# Shaping a minibinder for a bacterial HEPN protein

The target was a bacterial RiboL-PSP-HEPN domain-containing protein. Its site was a mostly helical surface, with aromatic and aliphatic side chains bordered by charged ones.

Target sequence: MKTLERRFEAAMRSPTPEEAVYFSKLATLEYCGWIEENFDMIVRRLVKPKLKTPDYKNMLETRIIGNNFGFDYKKNFRPMLTSAVGIKNMETIEIYLKSSGQFEIFVSELESIKQHRDNAAHTWIDGPTKTYPSPSVILSKFNTLFPIVKQIYAEVRRL

The starting minibinder had 63 residues and two helices: QDFDEEERRLFRKFLFKIGVHFLKELAKRLKRTNDEEERKRIRKEAKEVLEEFKEALAKIDSQ

Predicted complex (target, then binder):
């Protein structure tokens, strides 16, 4: 908080010039990374400590977390979380998200940002001009996802 | 039900990074205009976005 406010105050008084072009792209990539880190955090902090043996802790790290690299709910998130918590527990979580109206929002946000990430990876040097959400739009997306991510943490924590 | 400190740190780290990108965009917009009315409008908009960042950070700390 204090550091961001201090930088804002400095920018308002005497902004420093910088090369423009990629701040929206960078913010979009940061958002993708944040989503992936949440998937890892859920498993690493809420599931891994409940395992008793080093062999199973290692399997979680290498086979479940280590193989997670996508934003598709059915192809990536659901299989990964199911592997970590079990199919009965995953069904319970999904039923909750659906009954609370959060499921469709979550899936839609994953699909939306997946498209922007694919575009960003394609144009890292000289790609065509692409539009990316601005940092303030990314903040709005964060605010939309925050209560849903909180609910997923809560459901997994209760297991 | 509340996030623990490690989870909050992940959320705060993310918000700080996109806040930095926002400030860099702001600096570029201000450098590219010499019109004082436009600069004043840009600063007003930026203050509103900063308040949204502060609200998001406060929400993280309260959850």
């Amino acid at each position: 908080m204090k550091t961001l406010e201090r930088r804002f105050e400095a920018a308002m008084r005497s902004p420093t010039p910088e090369e423009a072009v990629y701040f929206s792209k960078l913010a979009t990539l940061e958002y993708c990374g944040w989503i992936e880190e949440n998937f890892d955090m859920i498993v690493r902090r809420l599931v891994k400590p409940k395992l008793k043996t080093p062999d199973y802790k290692n399997m979680l790290e290498t086979r479940i977390i280590g193989n997670n690299f996508g934003f598709d709910y059915k192809k990536n998130f659901r299989p990964m979380l199911t592997s970590a918590v079990g199919i009965k527990n995953m069904e319970t979580i999904e039923i909750y998200l659906k009954s609370s109206g959060q499921f469709e929002i979550f899936v839609s946000e994953l699909e939306s940002i997946k498209q922007h990430r694919d575009n960003a990876a394609h144009t890292w040097i000289d790609g065509p001009t692409k539009t990316y959400p601005s940092p303030s739009v990314i903040l709005s997306k964060f605010n939309t996802l925050f209560p849903i991510v909180k609910q997923i943490y809560a459901e997994v924590r209760r297991l | 039900q509340d996030f623990d400190e490690e989870e909050r740190r992940l959320f705060r780290k993310f918000l700080f990074k996109i806040g930095v990108h926002f400030l860099k965009e702001l600096a570029k917009r201000l450098k590219r205009t010499n019109d004082e009315e436009e600069r004043k409008r840009i600063r007003k908009e930026a203050k509103e976005v900063l308040e949204e960042f502060k609200e998001a950070l406060a929400k993280i700390d309260s959850q």

All structures and outcomes here were computed rather than measured, so real binding may differ. Each trial mutated the parent, meaning the best binder so far, and mutations were kept only where stated.

## Trial 1

Changing F to A at position 3 and K to V at position 28 greatly reduced predicted binding. Binder F3 had packed against target F146, K150 and Y153, whereas alanine met R45 instead. Binder V28 kept target A20 and added E18. Lost aromatic packing was a plausible cause, though not isolated.

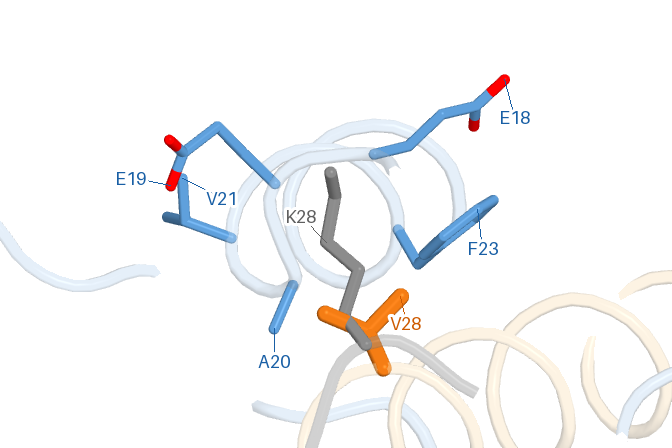
K to V at position 28 near target E18, A20 and F23, with the old side chain gray, the new orange and target residues blue. Only one of the repeated predictions is pictured each time, with dashes for its possible hydrogen bonds; the text follows the consensus of the predictions, so the two can differ.

## Trial 2

Mutating E to F at position 7, H to A at 21 and E to Y at 25 was computed to be strongly unfavorable. Binder E7 had formed a salt bridge with target R157, while the other two touched target L26, A27, F23 and P135. The variant could not be placed reliably.

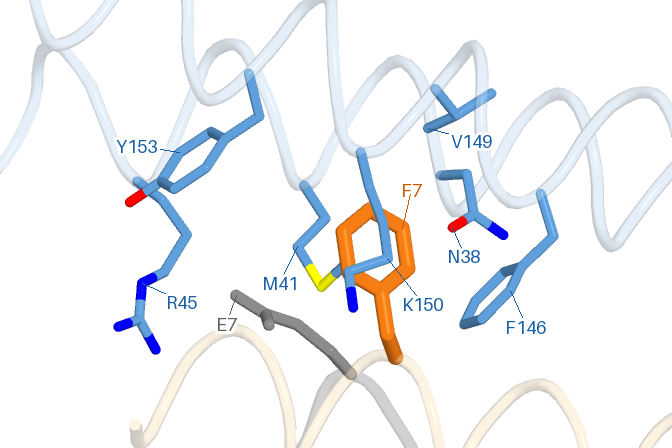
E to F at position 7, with target M41, R45 and Y153.

## Trial 3

With L to F at position 15 and F to L at 53, predicted binding fell sharply. Binder L15 had rested on target F142, and binder F53 on target L4 and L139. No dependable pose emerged, suggesting that side-chain shape mattered beyond hydrophobicity.

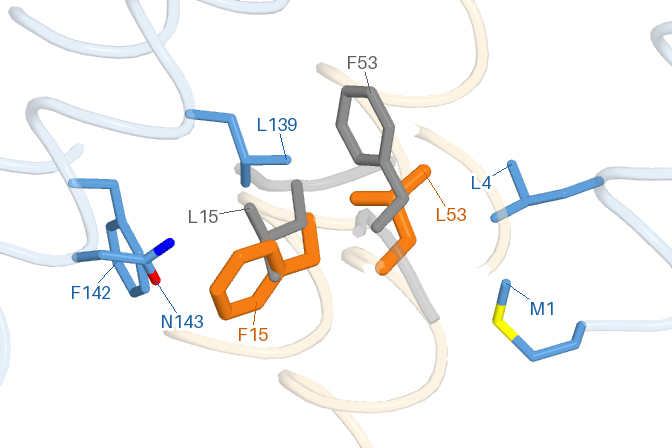
L to F at position 15 and F to L at 53, with target L4, L139 and F142.

## Trial 4

Changing F to L at position 22, R to L at 32 and E to K at 52 left predicted binding essentially unchanged. Binder L22 kept target P135 and added S136, binder K52 leaned on target L139, and position 32 stayed off the interface. The parent was retained.

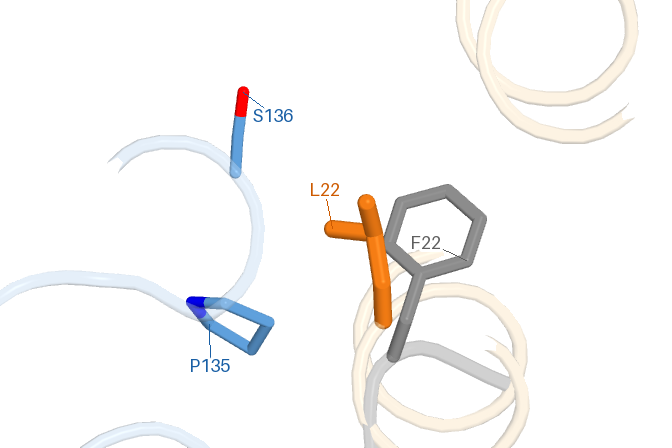
F to L at position 22, with target P135 and S136.

## Trial 5

Pairing D to W at position 4 with F to L at 22 was computed to be very unfavorable. No trustworthy pose remained. Tryptophan cannot reproduce binder D4's salt bridge to target R45, a likely problem given that leucine at 22 had been tolerated in trial 4.

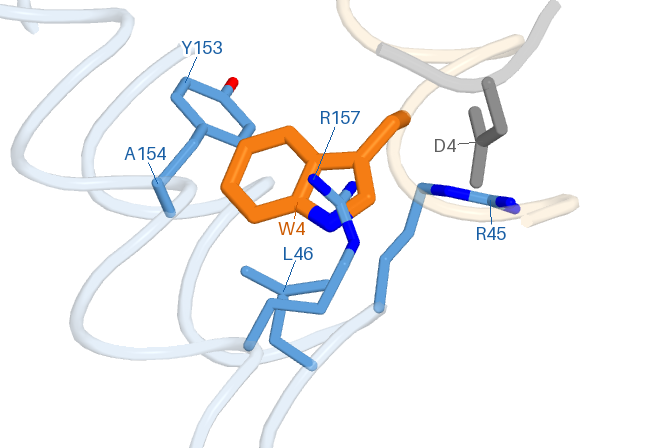
D to W at position 4, overlaid on the parent's pose, with target R45, Y153 and R157.

## Trial 6

Predicted binding was greatly reduced by D to A at position 2 and E to Y at 52. The original residues only grazed target R157 and L139, respectively, and the variant's placement was uncertain, so contacts did not explain the drop.

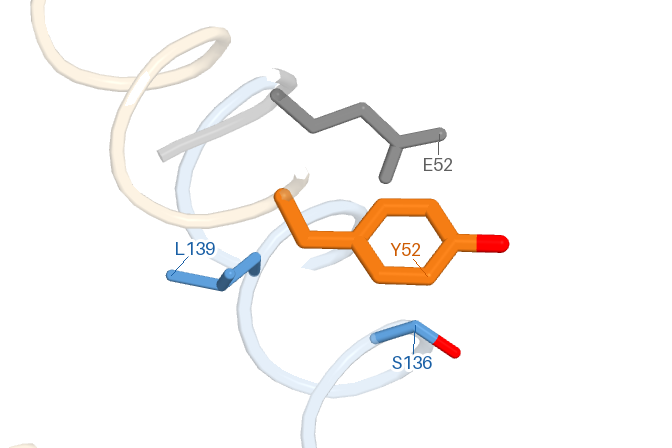
E to Y at position 52, with target S136 and L139.

## Trial 7

Mutating E to I at position 25 and I to N at 60 sharply reduced predicted binding. Binder E25 had touched target F23 and P135, and binder I60 target F142. Polar asparagine may suit that ring poorly, but no reliable pose was available to check.

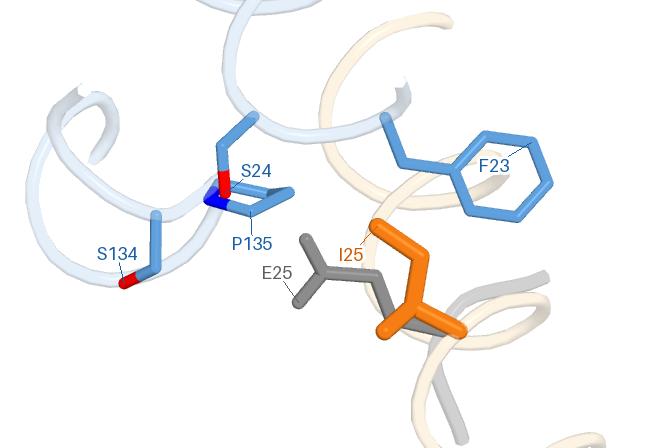
E to I at position 25, overlaid on the parent's pose, with target F23 and P135.

## Trial 8

Together, Q to M at position 1, E to F at 7 and A to S at 56 were computed to be highly unfavorable. Positions 1 and 56 had made only glancing contacts, while position 7 gave up the charge that paired with target R157. The new pose was unresolved.

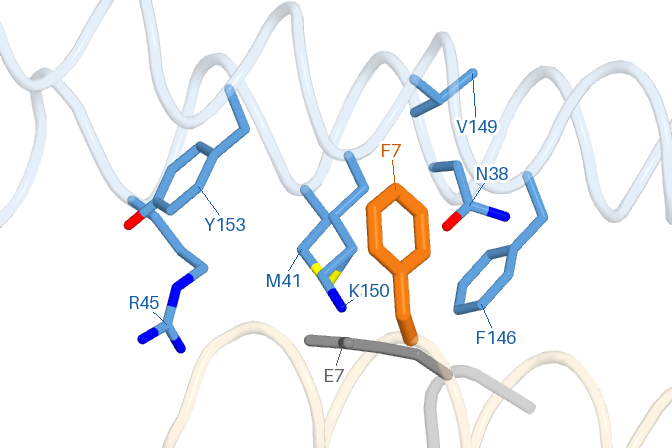
E to F at position 7, with target M41, R45 and Y153.

## Trial 9

Changing R to K at position 9, K to Q at 31 and I to V at 60 improved predicted binding. Position 9 still lacked steady contact, binder Q31 stayed against target P17, and binder V60 against target F142. Binder F16 gained target R7, but such modest differences did not clearly explain the result. All three mutations were carried forward.

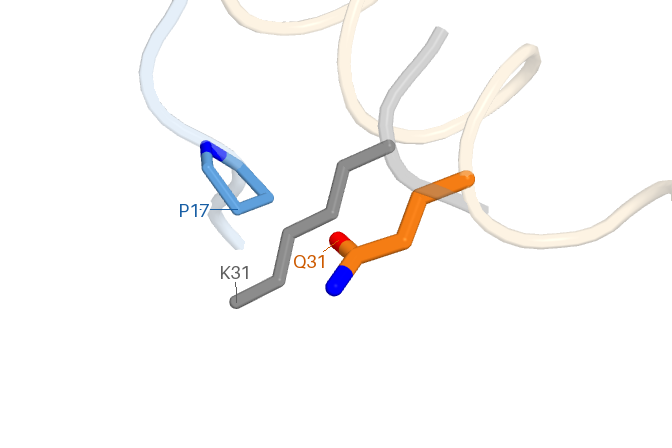
K to Q at position 31, with target P17.

## Trial 10

Combining F to A at position 3 with E to F at 7 reduced predicted binding. Binder F7 reached target I42 and V149 but lacked the R157 salt bridge, while position 3 lost target F146 and K150. The new packing apparently did not compensate.

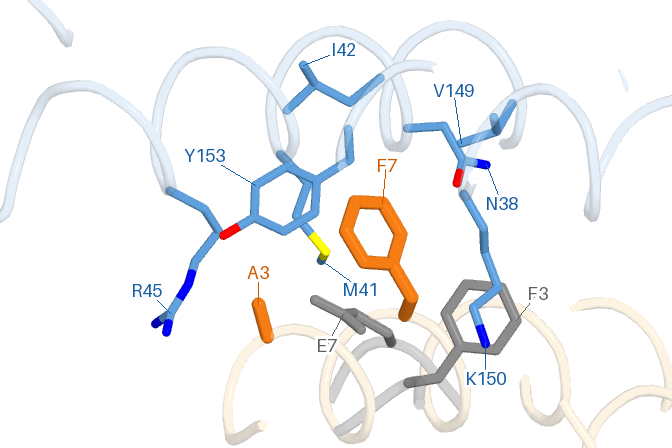
F to A at position 3 and E to F at 7, with target M41, I42, R45 and Y153.

## Trial 11

The set of E to F at position 7, L to M at 10 and E to Y at 25 was computed to be unfavorable. Binder Y25 spread over target A20, S24, S134 and P135. However, position 10 lost target W34 and position 7 its salt bridge, perhaps outweighing that broader contact.

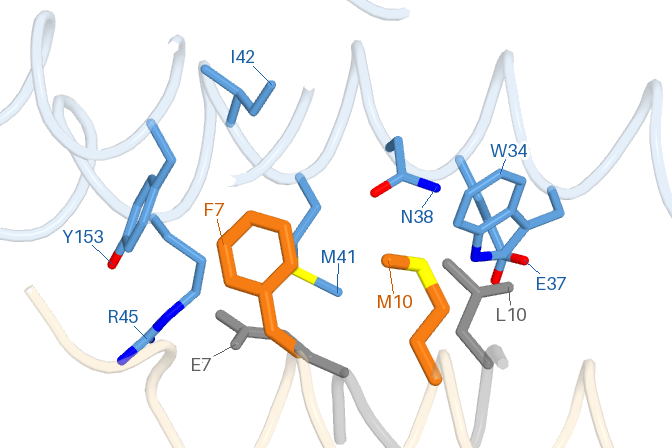
E to F at position 7 and L to M at 10, with target W34, M41 and Y153.

## Trial 12

With Q to M at position 1 and F to L at 22, predicted binding dropped steeply. Binder M1 gained target A154, and binder L22 added target S136. Elsewhere, binder F14 and I18 lost target I138 and L139, respectively, hinting at looser central packing.

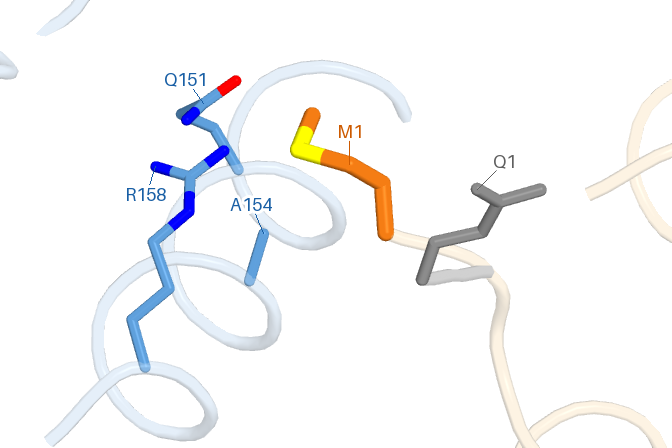
Q to M at position 1, with the parent overlaid on the new pose, near target Q151, A154 and R158.

## Trial 13

Mutating E to I at position 25 and K to S at 59 greatly reduced predicted binding. The binder shifted, with its I25 meeting target M12, E19, Y22 and F23. Short serine lost the contact that lysine's long chain had made with target F146, and binder L10 left target W34.

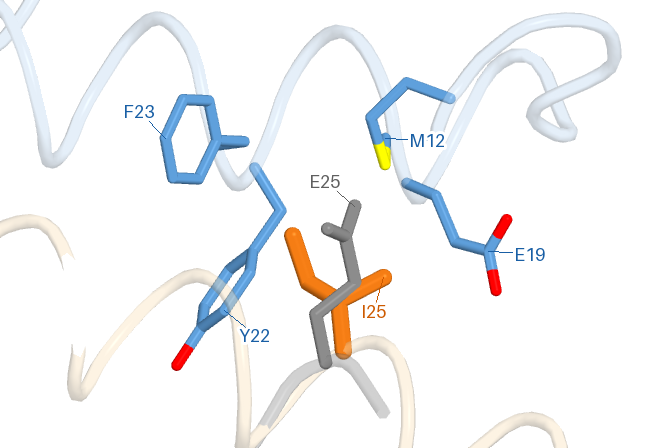
E to I at position 25, with the parent overlaid on the new pose, near target M12, Y22 and F23.

## Trial 14

Changing F to E at position 3, K to R at 24 and Q to K at 63 was computed to be strongly unfavorable. Binder F3 and Q63 had both touched target F146 and K150, and binder K24 target F23. No convincing pose formed, possibly because new charges suited the F146 patch poorly.

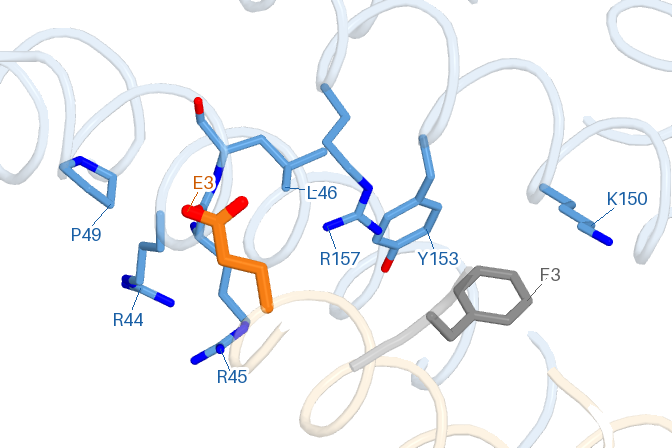
F to E at position 3, overlaid on the parent's pose, with target R45, K150 and Y153.

## Trial 15

With H to L at position 21 and K to V at 28, predicted binding was improved. Binder L21 kept target L26 and A27 and added P135. Position 28 exchanged target E18 for P15, A20 and F23. Aliphatic side chains plausibly matched this nonpolar patch, although V28 had also appeared in the unfavorable trial 1. Both mutations were carried forward.

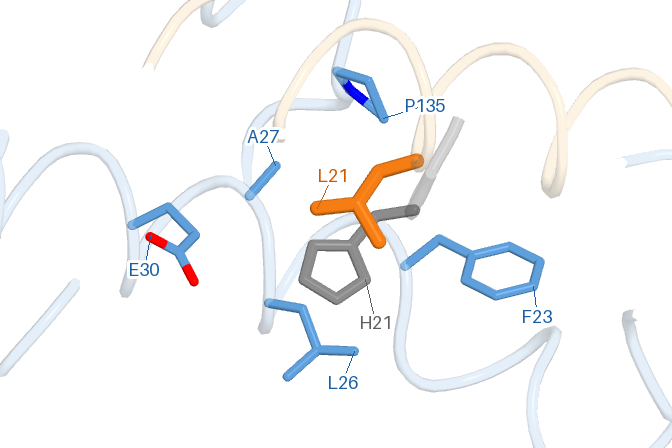
H to L at position 21, with target L26, A27 and P135.

## Trial 16

Mutating E to F at position 7, K to R at 17 and Q to V at 63 sharply reduced predicted binding. Binder R17 preserved the salt bridge to target E30. The likelier costs were position 7's lost bridges to target R45 and R157, and position 63's lost hydrogen bond to target K150.

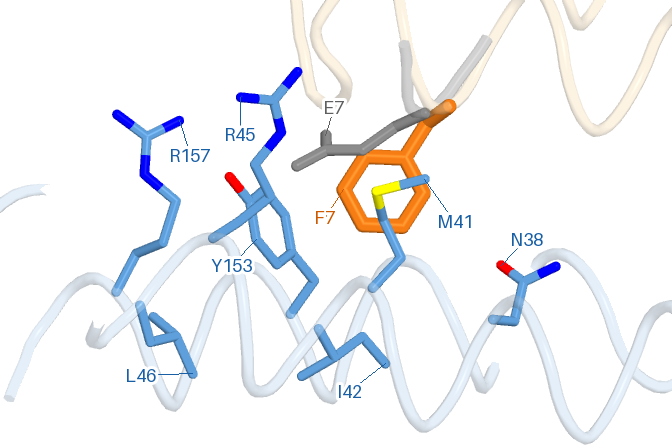
E to F at position 7, with target R45, Y153 and R157.

## Trial 17

The pair of F to N at position 14 and F to Q at 22 was computed to be very unfavorable. Binder F14 had nestled among target E30, Y31, W34, I138 and F142, and binder F22 against target S136. Small amides probably could not replace that packing, and the variant found no reliable placement.

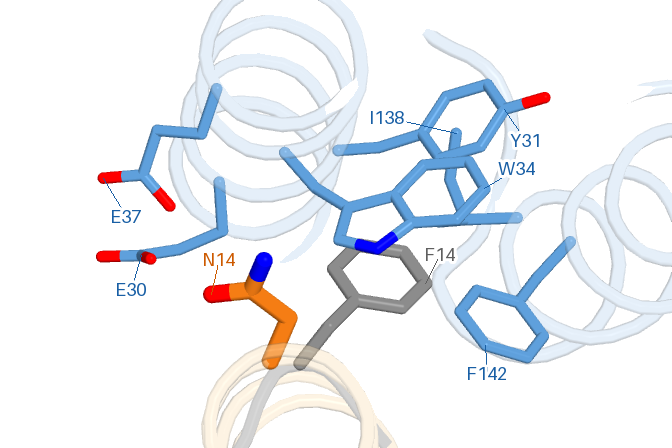
F to N at position 14, with target Y31, W34, I138 and F142.

## Trial 18

Changing F to Q at position 14 and L to A at 23 greatly reduced predicted binding. The pose moved, and binder Q14 retained only target W34, again suggesting that this pocket preferred a large hydrophobic group. Position 23, without steady contact in the parent, now met target F8 and M12.

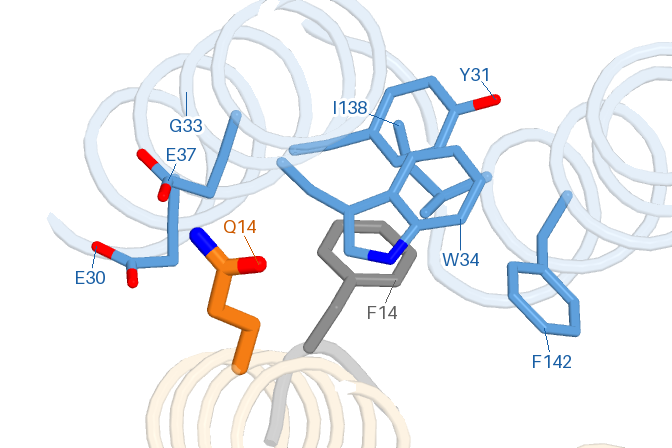
F to Q at position 14, with target Y31, W34, I138 and F142.

## What this target wants

The best design came from trial 15 and included the mutations from trial 9. Its predicted binding was greatly improved over the start, with a confidently modelled interface.

Final sequence: QDFDEEERKLFRKFLFKIGVLFLKELAVRLQRTNDEEERKRIRKEAKEVLEEFKEALAKVDSQ

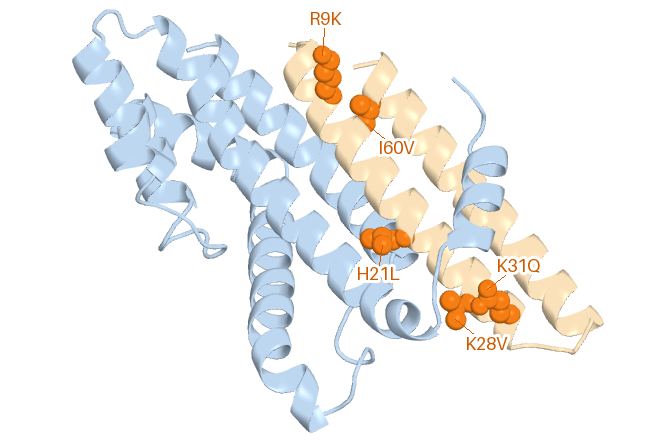
The final complex, with the target pale blue, the binder pale orange and side chains differing from the start as orange spheres.

The predictions favor a hydrophobic face on the binder's first helix, with L10, F11, F14, L15 and I18 covering the region around target W34, I138 and F142. Further along, they favor binder L21 and V28 as an aliphatic pair near target A20, F23, L26 and P135. On the second helix, binder F53 covers target L139, and binder K59 and V60 cover target F146, joined by the loop's aromatic F3.

Around this core, the predictions favor complementary polar groups: acidic binder D4 and E7 facing target R45 and R157, basic binder K17 facing target E30, and binder Q63 hydrogen bonding to target K150.

They argue against polar replacements for binder F14, removing the ring at 3, phenylalanine at 7, and isoleucine or tyrosine at 25. Every variant with one of these fared worse, but each carried other mutations too, so the individual preferences remain inferences.